Interviewer: Which surface of the target does this binder cover?

Designer: The target is a bacterial ribosomal subunit interface protein, possibly just one domain of it. The binder, a nanobody, covers a beta strand, parts of the nearby sheet and the face of a neighbouring helix. The structures and every change in binding are predictions, not measurements.

Interviewer: The target sequence is: MDIRIQSLKFNADQKLIDFIEKKLSKLSRYYDEIQRVEVVLSLLPDHENKNVRIRVDMPGNDLVVERHSIKFEDALVDCADVLKDILVKYKEKRKEI

The starting nanobody is: QVQLQESGGGLVQAGGSLRLSCTTSGRTSSLRTMSWFRQAPGEEREFVGAINIYLGSTYYADSVKGRFTISRDNAKNTFYLQMNSLKTEDTAVYYCAAAKFAYFGLDVGYDYWGQGTQVTVSS

Numbering runs sequentially along each chain, without an antibody scheme. How do the two meet?

Designer: The binder's CDR3 loop pairs its backbone with target Val64 and Glu66 and reaches its side chains toward the helix, while CDR2 binds alongside. Each round mutates the best binder so far, called the reference, and is judged against it.

Interviewer: The first round changes Tyr54 to Arg in CDR2. What does the tyrosine do?

Designer: It hydrogen bonds to target Asp46 and rests against His68. The mutation is expected to hurt. Arginine forms a hydrogen bond to His68 but loses Asp46 despite their opposite charges, so the tyrosine's shape probably suits this spot better.

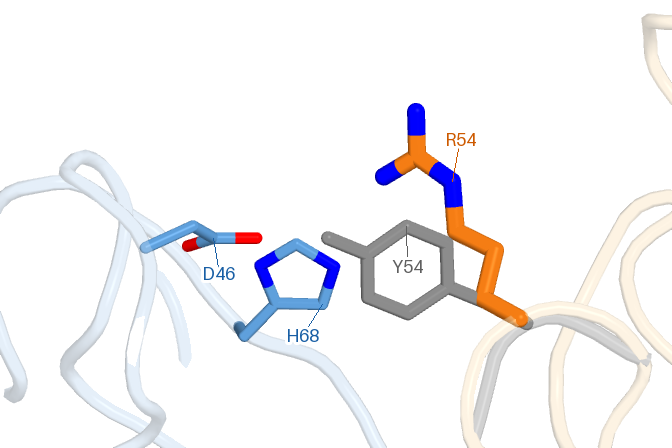
Tyr54 to Arg near target Asp46 and His68, with the old side chain gray, the new one orange and target residues blue. Only one of the repeated predictions is pictured each time, with dashes for its possible hydrogen bonds; a bond that most other predictions lack is treated as absent in the text.

Interviewer: What about its neighbour, Ile53 to Leu?

Designer: Ile53 has no stable contact with the target, and predicted binding stays about the same. Leucine makes none either, which may be why the swap is tolerated here. The starting design remains the reference.

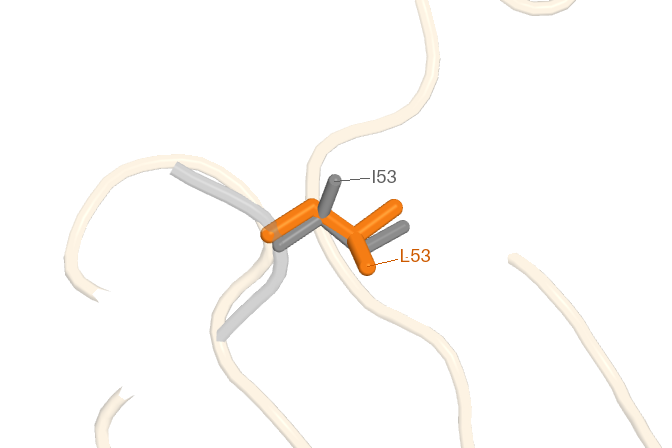
Ile53 to Leu, with no target residue close enough to draw.

Interviewer: Round three combines Tyr54 to Arg with Phe104 to Tyr in CDR3.

Designer: Tyr54 meets target Asp46 and His68, while Phe104 lies against target Val64 and shares a backbone hydrogen bond with it. Together the mutations are expected to hurt. Tyr104 keeps those contacts, but Arg54 only grazes His68, and binder Val108 leaves target Lys89. Since the arginine is unfavorable alone, the tyrosine need not be at fault.

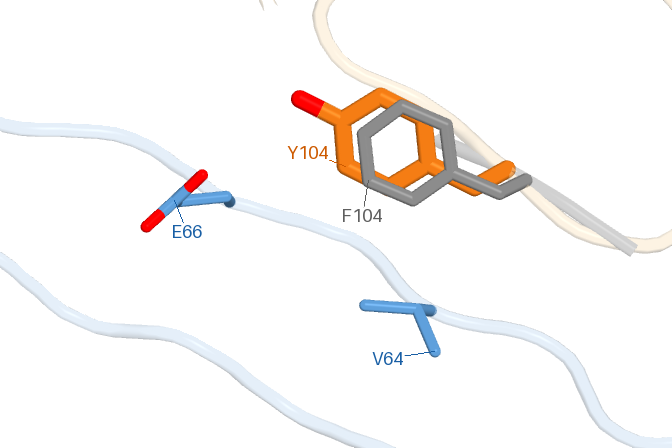
Phe104 to Tyr beside target Val64 and Glu66.

Interviewer: How does Phe101 to Asp fare, also in CDR3?

Designer: The ring sits against Val82 on the target helix, and replacing it is expected to hurt. Aspartate still reaches Val82, and binder Arg32 no longer lies near the similarly charged target Arg67. Any relief is probably outweighed by placing a carboxylate against a greasy surface.

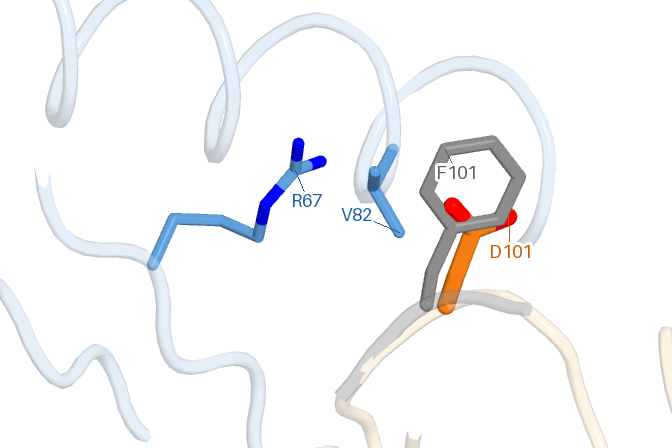
Phe101 to Asp with target Arg67 and Val82.

Interviewer: And Ala102 to Gly, one step along?

Designer: The alanine's backbone hydrogen bonds to that of target Glu66. Glycine is expected to hurt. The bond disappears, leaving only faint contact with target Val65 and Glu66, perhaps because a more flexible backbone holds the strand pairing less well.

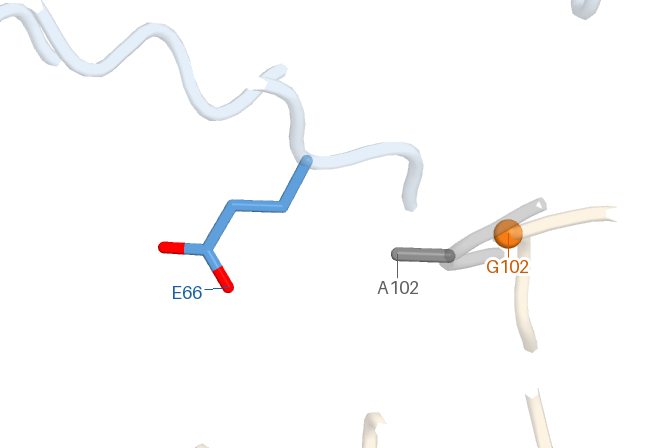
Ala102 to Gly next to target Glu66.

Interviewer: Round six changes Thr33 to Ser in CDR1.

Designer: Thr33 makes no lasting target contact. This mutation is expected to help, and it enters the reference. Serine also stays off the target, but binder Phe101 gains contact with target Arg67, Asp78 and Cys79. Removing a methyl group may give CDR3 room to settle.

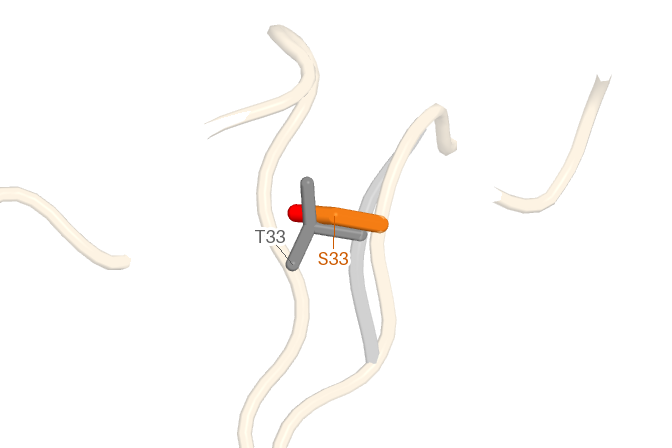
Thr33 to Ser, with no target residue near enough to show.

Interviewer: What happens with Phe104 to Asn and Val108 to Thr, both in CDR3?

Designer: Phe104 covers target Val64, and Val108 leans on target Lys89 and Tyr90. The pair is expected to hurt badly. Asn104 keeps the backbone bond but loses the packing, and Thr108 loses Tyr90. Binder Tyr59 and Leu106 pick up target Val64 and Ile86, respectively. Lost hydrophobic surface is the likely cost, though I can't divide it between the mutations.

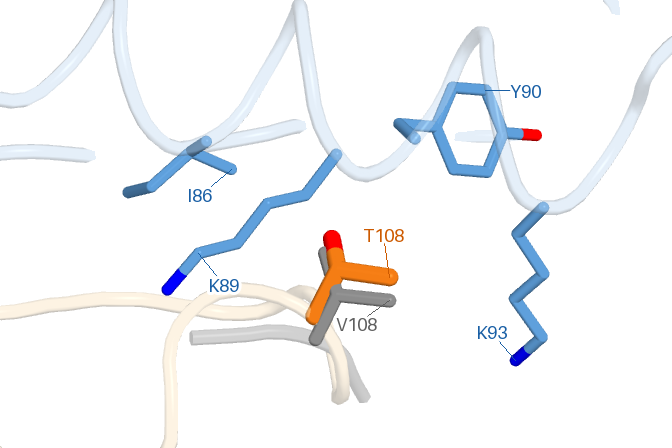
Val108 to Thr among target Ile86, Lys89, Tyr90 and Lys93.

Interviewer: Next is Asn52 to Gln in CDR2.

Designer: Asn52 hydrogen bonds to target Glu66. Lengthening it is expected to hurt a great deal. Glutamine hardly meets Glu66, which suggests that the extra methylene carries the amide out of bonding position.

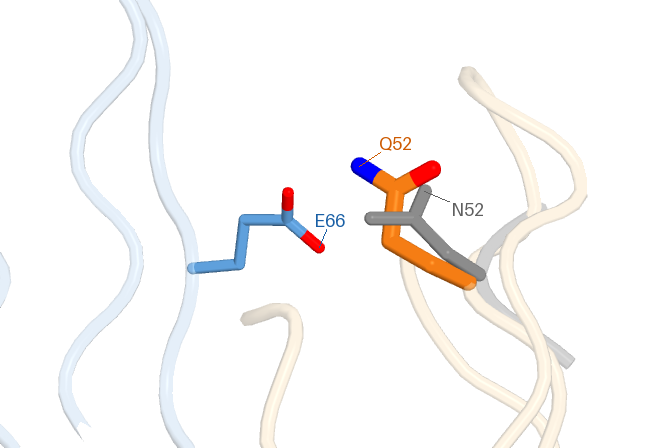
Asn52 to Gln near target Glu66.

Interviewer: Round nine pairs Phe101 to Trp with Asp107 to Glu in CDR3.

Designer: Phe101 now nestles between the target strand, at Val65, Glu66 and Arg67, and the helix, at Asp78, Cys79 and Val82. Asp107 forms a salt bridge with target Lys93. The combination is expected to hurt. Glu107 preserves the bridge, while Trp101 retains only Val82. The larger ring may fit poorly, although neither mutation is tested alone.

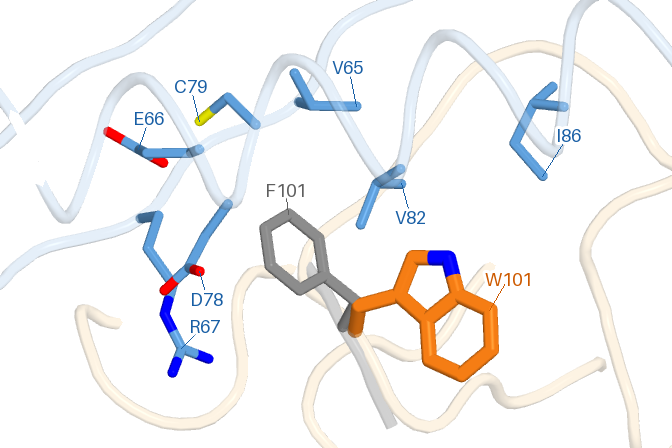
Phe101 to Trp amid target residues including Val65, Arg67, Asp78, Cys79 and Val82.

Interviewer: And Phe101 to Leu with Tyr103 to Arg?

Designer: Phe101 fills that same groove, and Tyr103, also in CDR3, touches target Leu63, Val65 and Ile86. These mutations are expected to hurt severely. Leu101 holds only Val82 and Arg103 only Ile86, though binder Tyr59 gains target Arg53. A smaller side chain and a charged one probably cover this largely nonpolar patch less well.

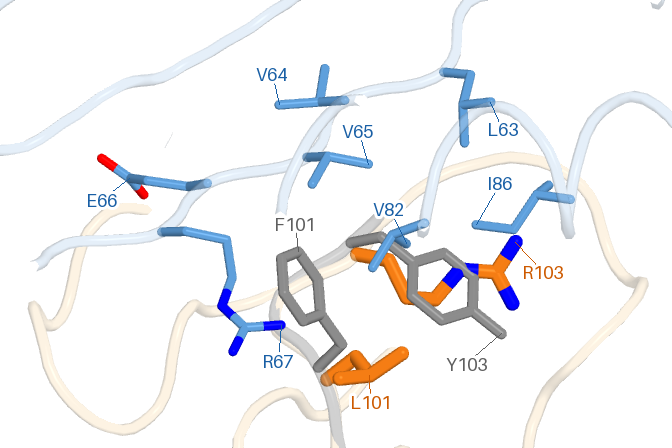
Phe101 to Leu and Tyr103 to Arg, with target residues including Leu63, Val65, Val82 and Ile86.

Interviewer: Round eleven brings Asn52 to Lys and Tyr103 to Met.

Designer: Asn52 bonds to target Glu66, and Tyr103 lies over target Leu63, Val65 and Ile86. This pairing is expected to hurt greatly. The binder can't be placed reliably, so there are no new contacts to interpret. The earlier glutamine result makes position 52 a suspect, but doesn't settle the matter.

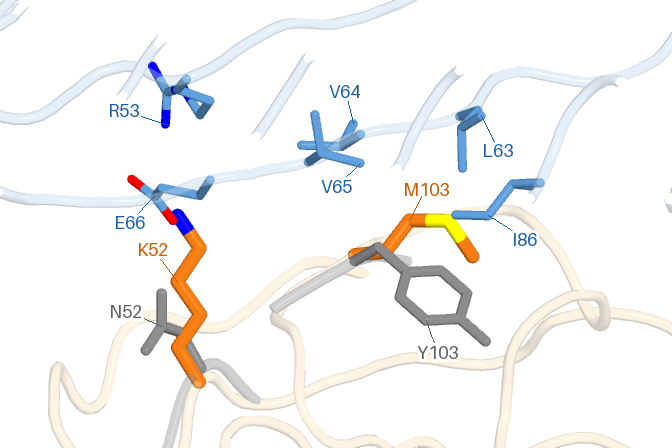
Asn52 to Lys and Tyr103 to Met, laid onto the earlier design's pose near target residues including Leu63, Val65, Glu66 and Ile86.

Interviewer: What does Ala102 to Met do?

Designer: In the reference, alanine both touches target Glu66 and bonds to its backbone. Methionine is expected to help, so it is carried forward with Ser33. The contacts are unchanged and don't explain the gain. A longer side chain might cover Glu66 more fully or steady the loop.

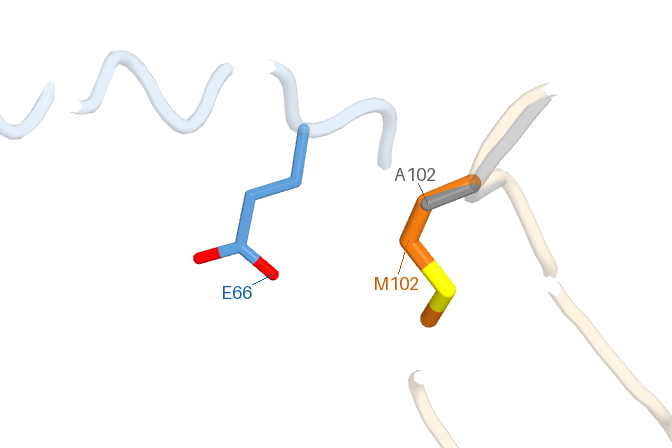
Ala102 to Met beside target Glu66.

Interviewer: Round thirteen applies Ile53 to Leu to this new reference.

Designer: Ile53 still lacks a stable target contact. This time the mutation is expected to hurt. Leucine stays off the target, and binder Tyr103 gains target Leu63, which doesn't account for the loss. A swap that is neutral in one background can evidently carry a cost in another.

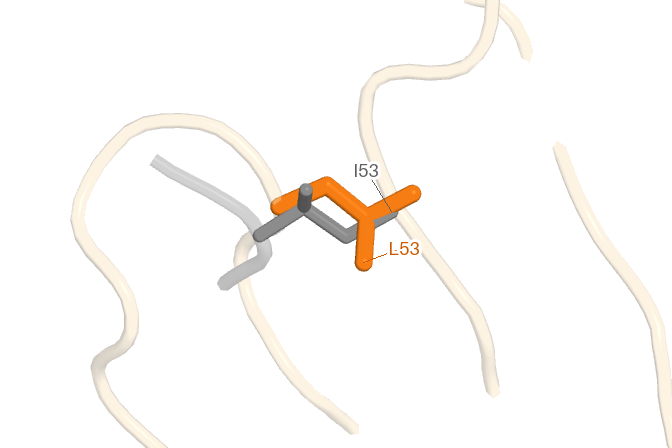
Ile53 to Leu, with no target residue within drawing distance.

Interviewer: How about Asp107 to Leu?

Designer: Asp107 makes the salt bridge to target Lys93, and the mutation is expected to hurt substantially. Leucine merely brushes the lysine. Binder Phe101 also loses target Asp78 and Cys79, while binder Tyr103 gains target Leu63. The charge pair probably helps anchor the whole loop.

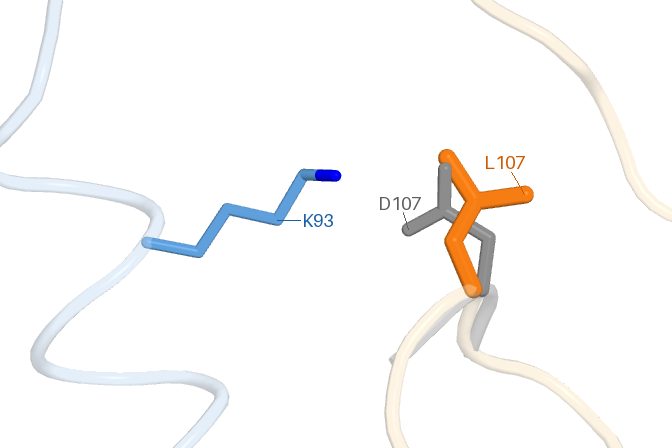
Asp107 to Leu next to target Lys93.

Interviewer: Round fifteen is Phe101 to Ile.

Designer: Here the ring contacts target Arg67, Asp78, Cys79 and Val82. Isoleucine is expected to hurt badly. It keeps Arg67 and Val82 but loses the others, and binder Tyr103 slips off target Val65. Being hydrophobic seems insufficient without the phenyl ring's reach and flat shape.

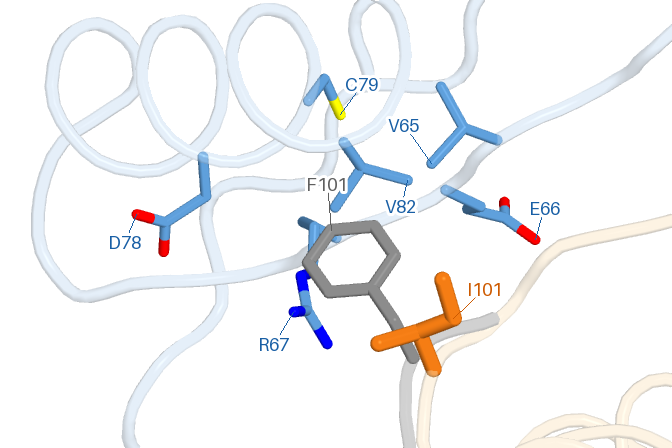
Phe101 to Ile with target residues including Arg67, Asp78, Cys79 and Val82.

Interviewer: And Met102 to Phe?

Designer: Met102 rests on target Glu66 and pairs with its backbone. The mutation is expected to make little difference, so methionine stays. Phenylalanine keeps those interactions, though binder Tyr59 loses a hydrogen bond to Glu66. The position appears to accept different bulky side chains while the backbone stays paired.

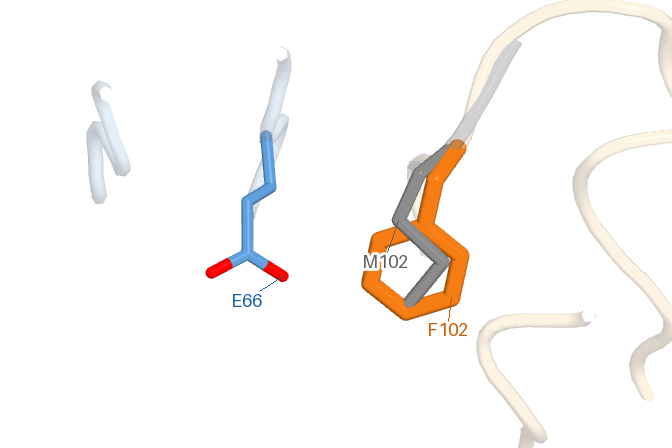
Met102 to Phe near target Glu66.

Interviewer: Round seventeen joins Phe101 to Asn with Gly105 to His in CDR3.

Designer: Phe101 spans target Arg67, Asp78, Cys79 and Val82, while Gly105 just skims target Asp62. The two together are expected to hurt a great deal. Asn101 hydrogen bonds to Arg67 and keeps Val82, and His105 settles against Asp62. But Asp78 and Cys79 are lost, as is the backbone bond from binder Met102 to target Glu66. Those losses probably outweigh the additions.

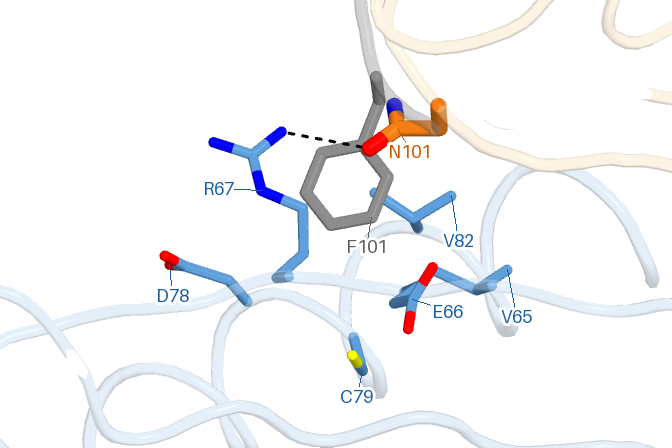
Phe101 to Asn among target residues including Glu66, Arg67, Asp78, Cys79 and Val82.

Interviewer: What of Tyr59 to Thr in CDR2, with Tyr103 to Trp?

Designer: Tyr59 hydrogen bonds to target Glu66, and Tyr103 touches target Val65 and Ile86. The mutations are expected to hurt severely. Thr59 bonds to target Arg53 instead, Trp103 adds target Leu63 and Val82, and binder Phe101 loses target Cys79. The cause could be the missing Glu66 bond, crowding by tryptophan, or both.

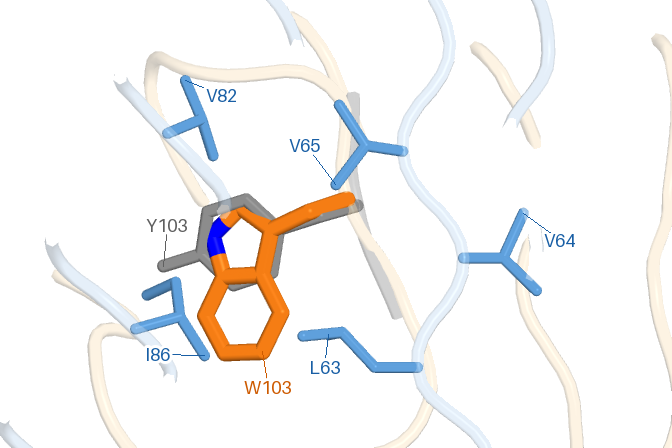
Tyr103 to Trp with target Leu63, Val64, Val65, Val82 and Ile86.

Interviewer: Round nineteen combines Met34 to Leu in CDR1 with Tyr103 to Met.

Designer: Met34 has no persistent target contact, and Tyr103 lies against target Val65 and Ile86. This pair is expected to help greatly, and both join the reference. Leu34 stays off the target and Met103 touches only Ile86. Binder Phe101 gains Val65, while binder Val108 loses target Lys93. A flexible methionine may leave Phe101 more room, or Leu34 may adjust the loops from within, but neither can be credited alone.

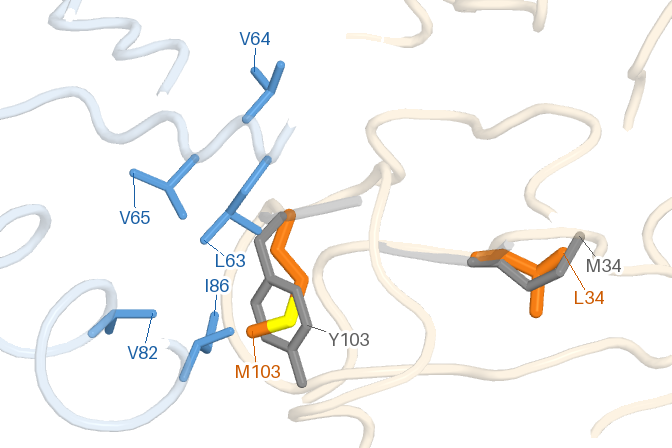
Tyr103 to Met and Met34 to Leu, with target Leu63, Val64, Val65, Val82 and Ile86.

Interviewer: Which design is best overall?

Designer: The one carrying Thr33 to Ser, Met34 to Leu, Ala102 to Met and Tyr103 to Met. It is predicted to bind far better than the start, and its interface is modelled with confidence.

Its sequence is: QVQLQESGGGLVQAGGSLRLSCTTSGRTSSLRSLSWFRQAPGEEREFVGAINIYLGSTYYADSVKGRFTISRDNAKNTFYLQMNSLKTEDTAVYYCAAAKFMMFGLDVGYDYWGQGTQVTVSS

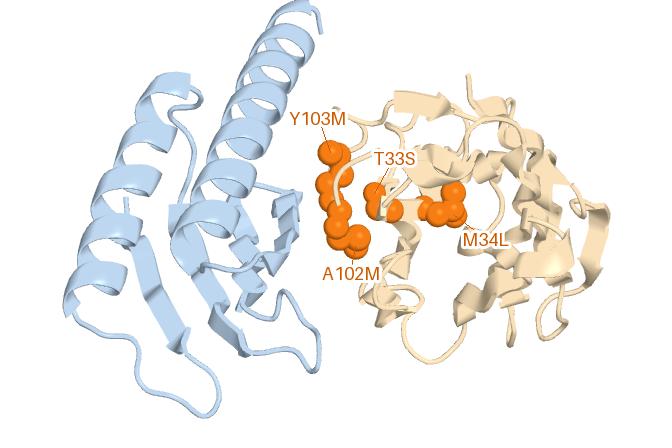
The whole final complex, with the target pale blue, the binder pale orange and the side chains that differ from the start as orange spheres.

Interviewer: So what does this target want from a binder?

Designer: The predictions favor a CDR3 whose backbone, at positions 102 and 104, pairs with target Glu66 and Val64. They prefer a bulky side chain such as Met or Phe at 102, and retain Phe at 104. They favor Phe101 between strand and helix, since every variant replacing it fares worse. Binder Leu106 covers target Met58, Asn61, Leu63 and Tyr90, though it is never varied, and binder Val108 adds nonpolar contact with the helix.

Among polar contacts, they favor binder Asn52 and Tyr59 bonding to target Glu66, binder Tyr54 reaching target Asp46, and an acid at binder position 107 facing target Lys93. Ser33 appears to help indirectly, and Leu34 with Met103 is favored as a pair.

They argue against glycine at 102, a longer side chain at 52, arginine at 54, removing the charge at 107, and making 104 and 108 polar together. Above all, they disfavor extra contacts that come at the expense of the strand pairing or the fit of Phe101.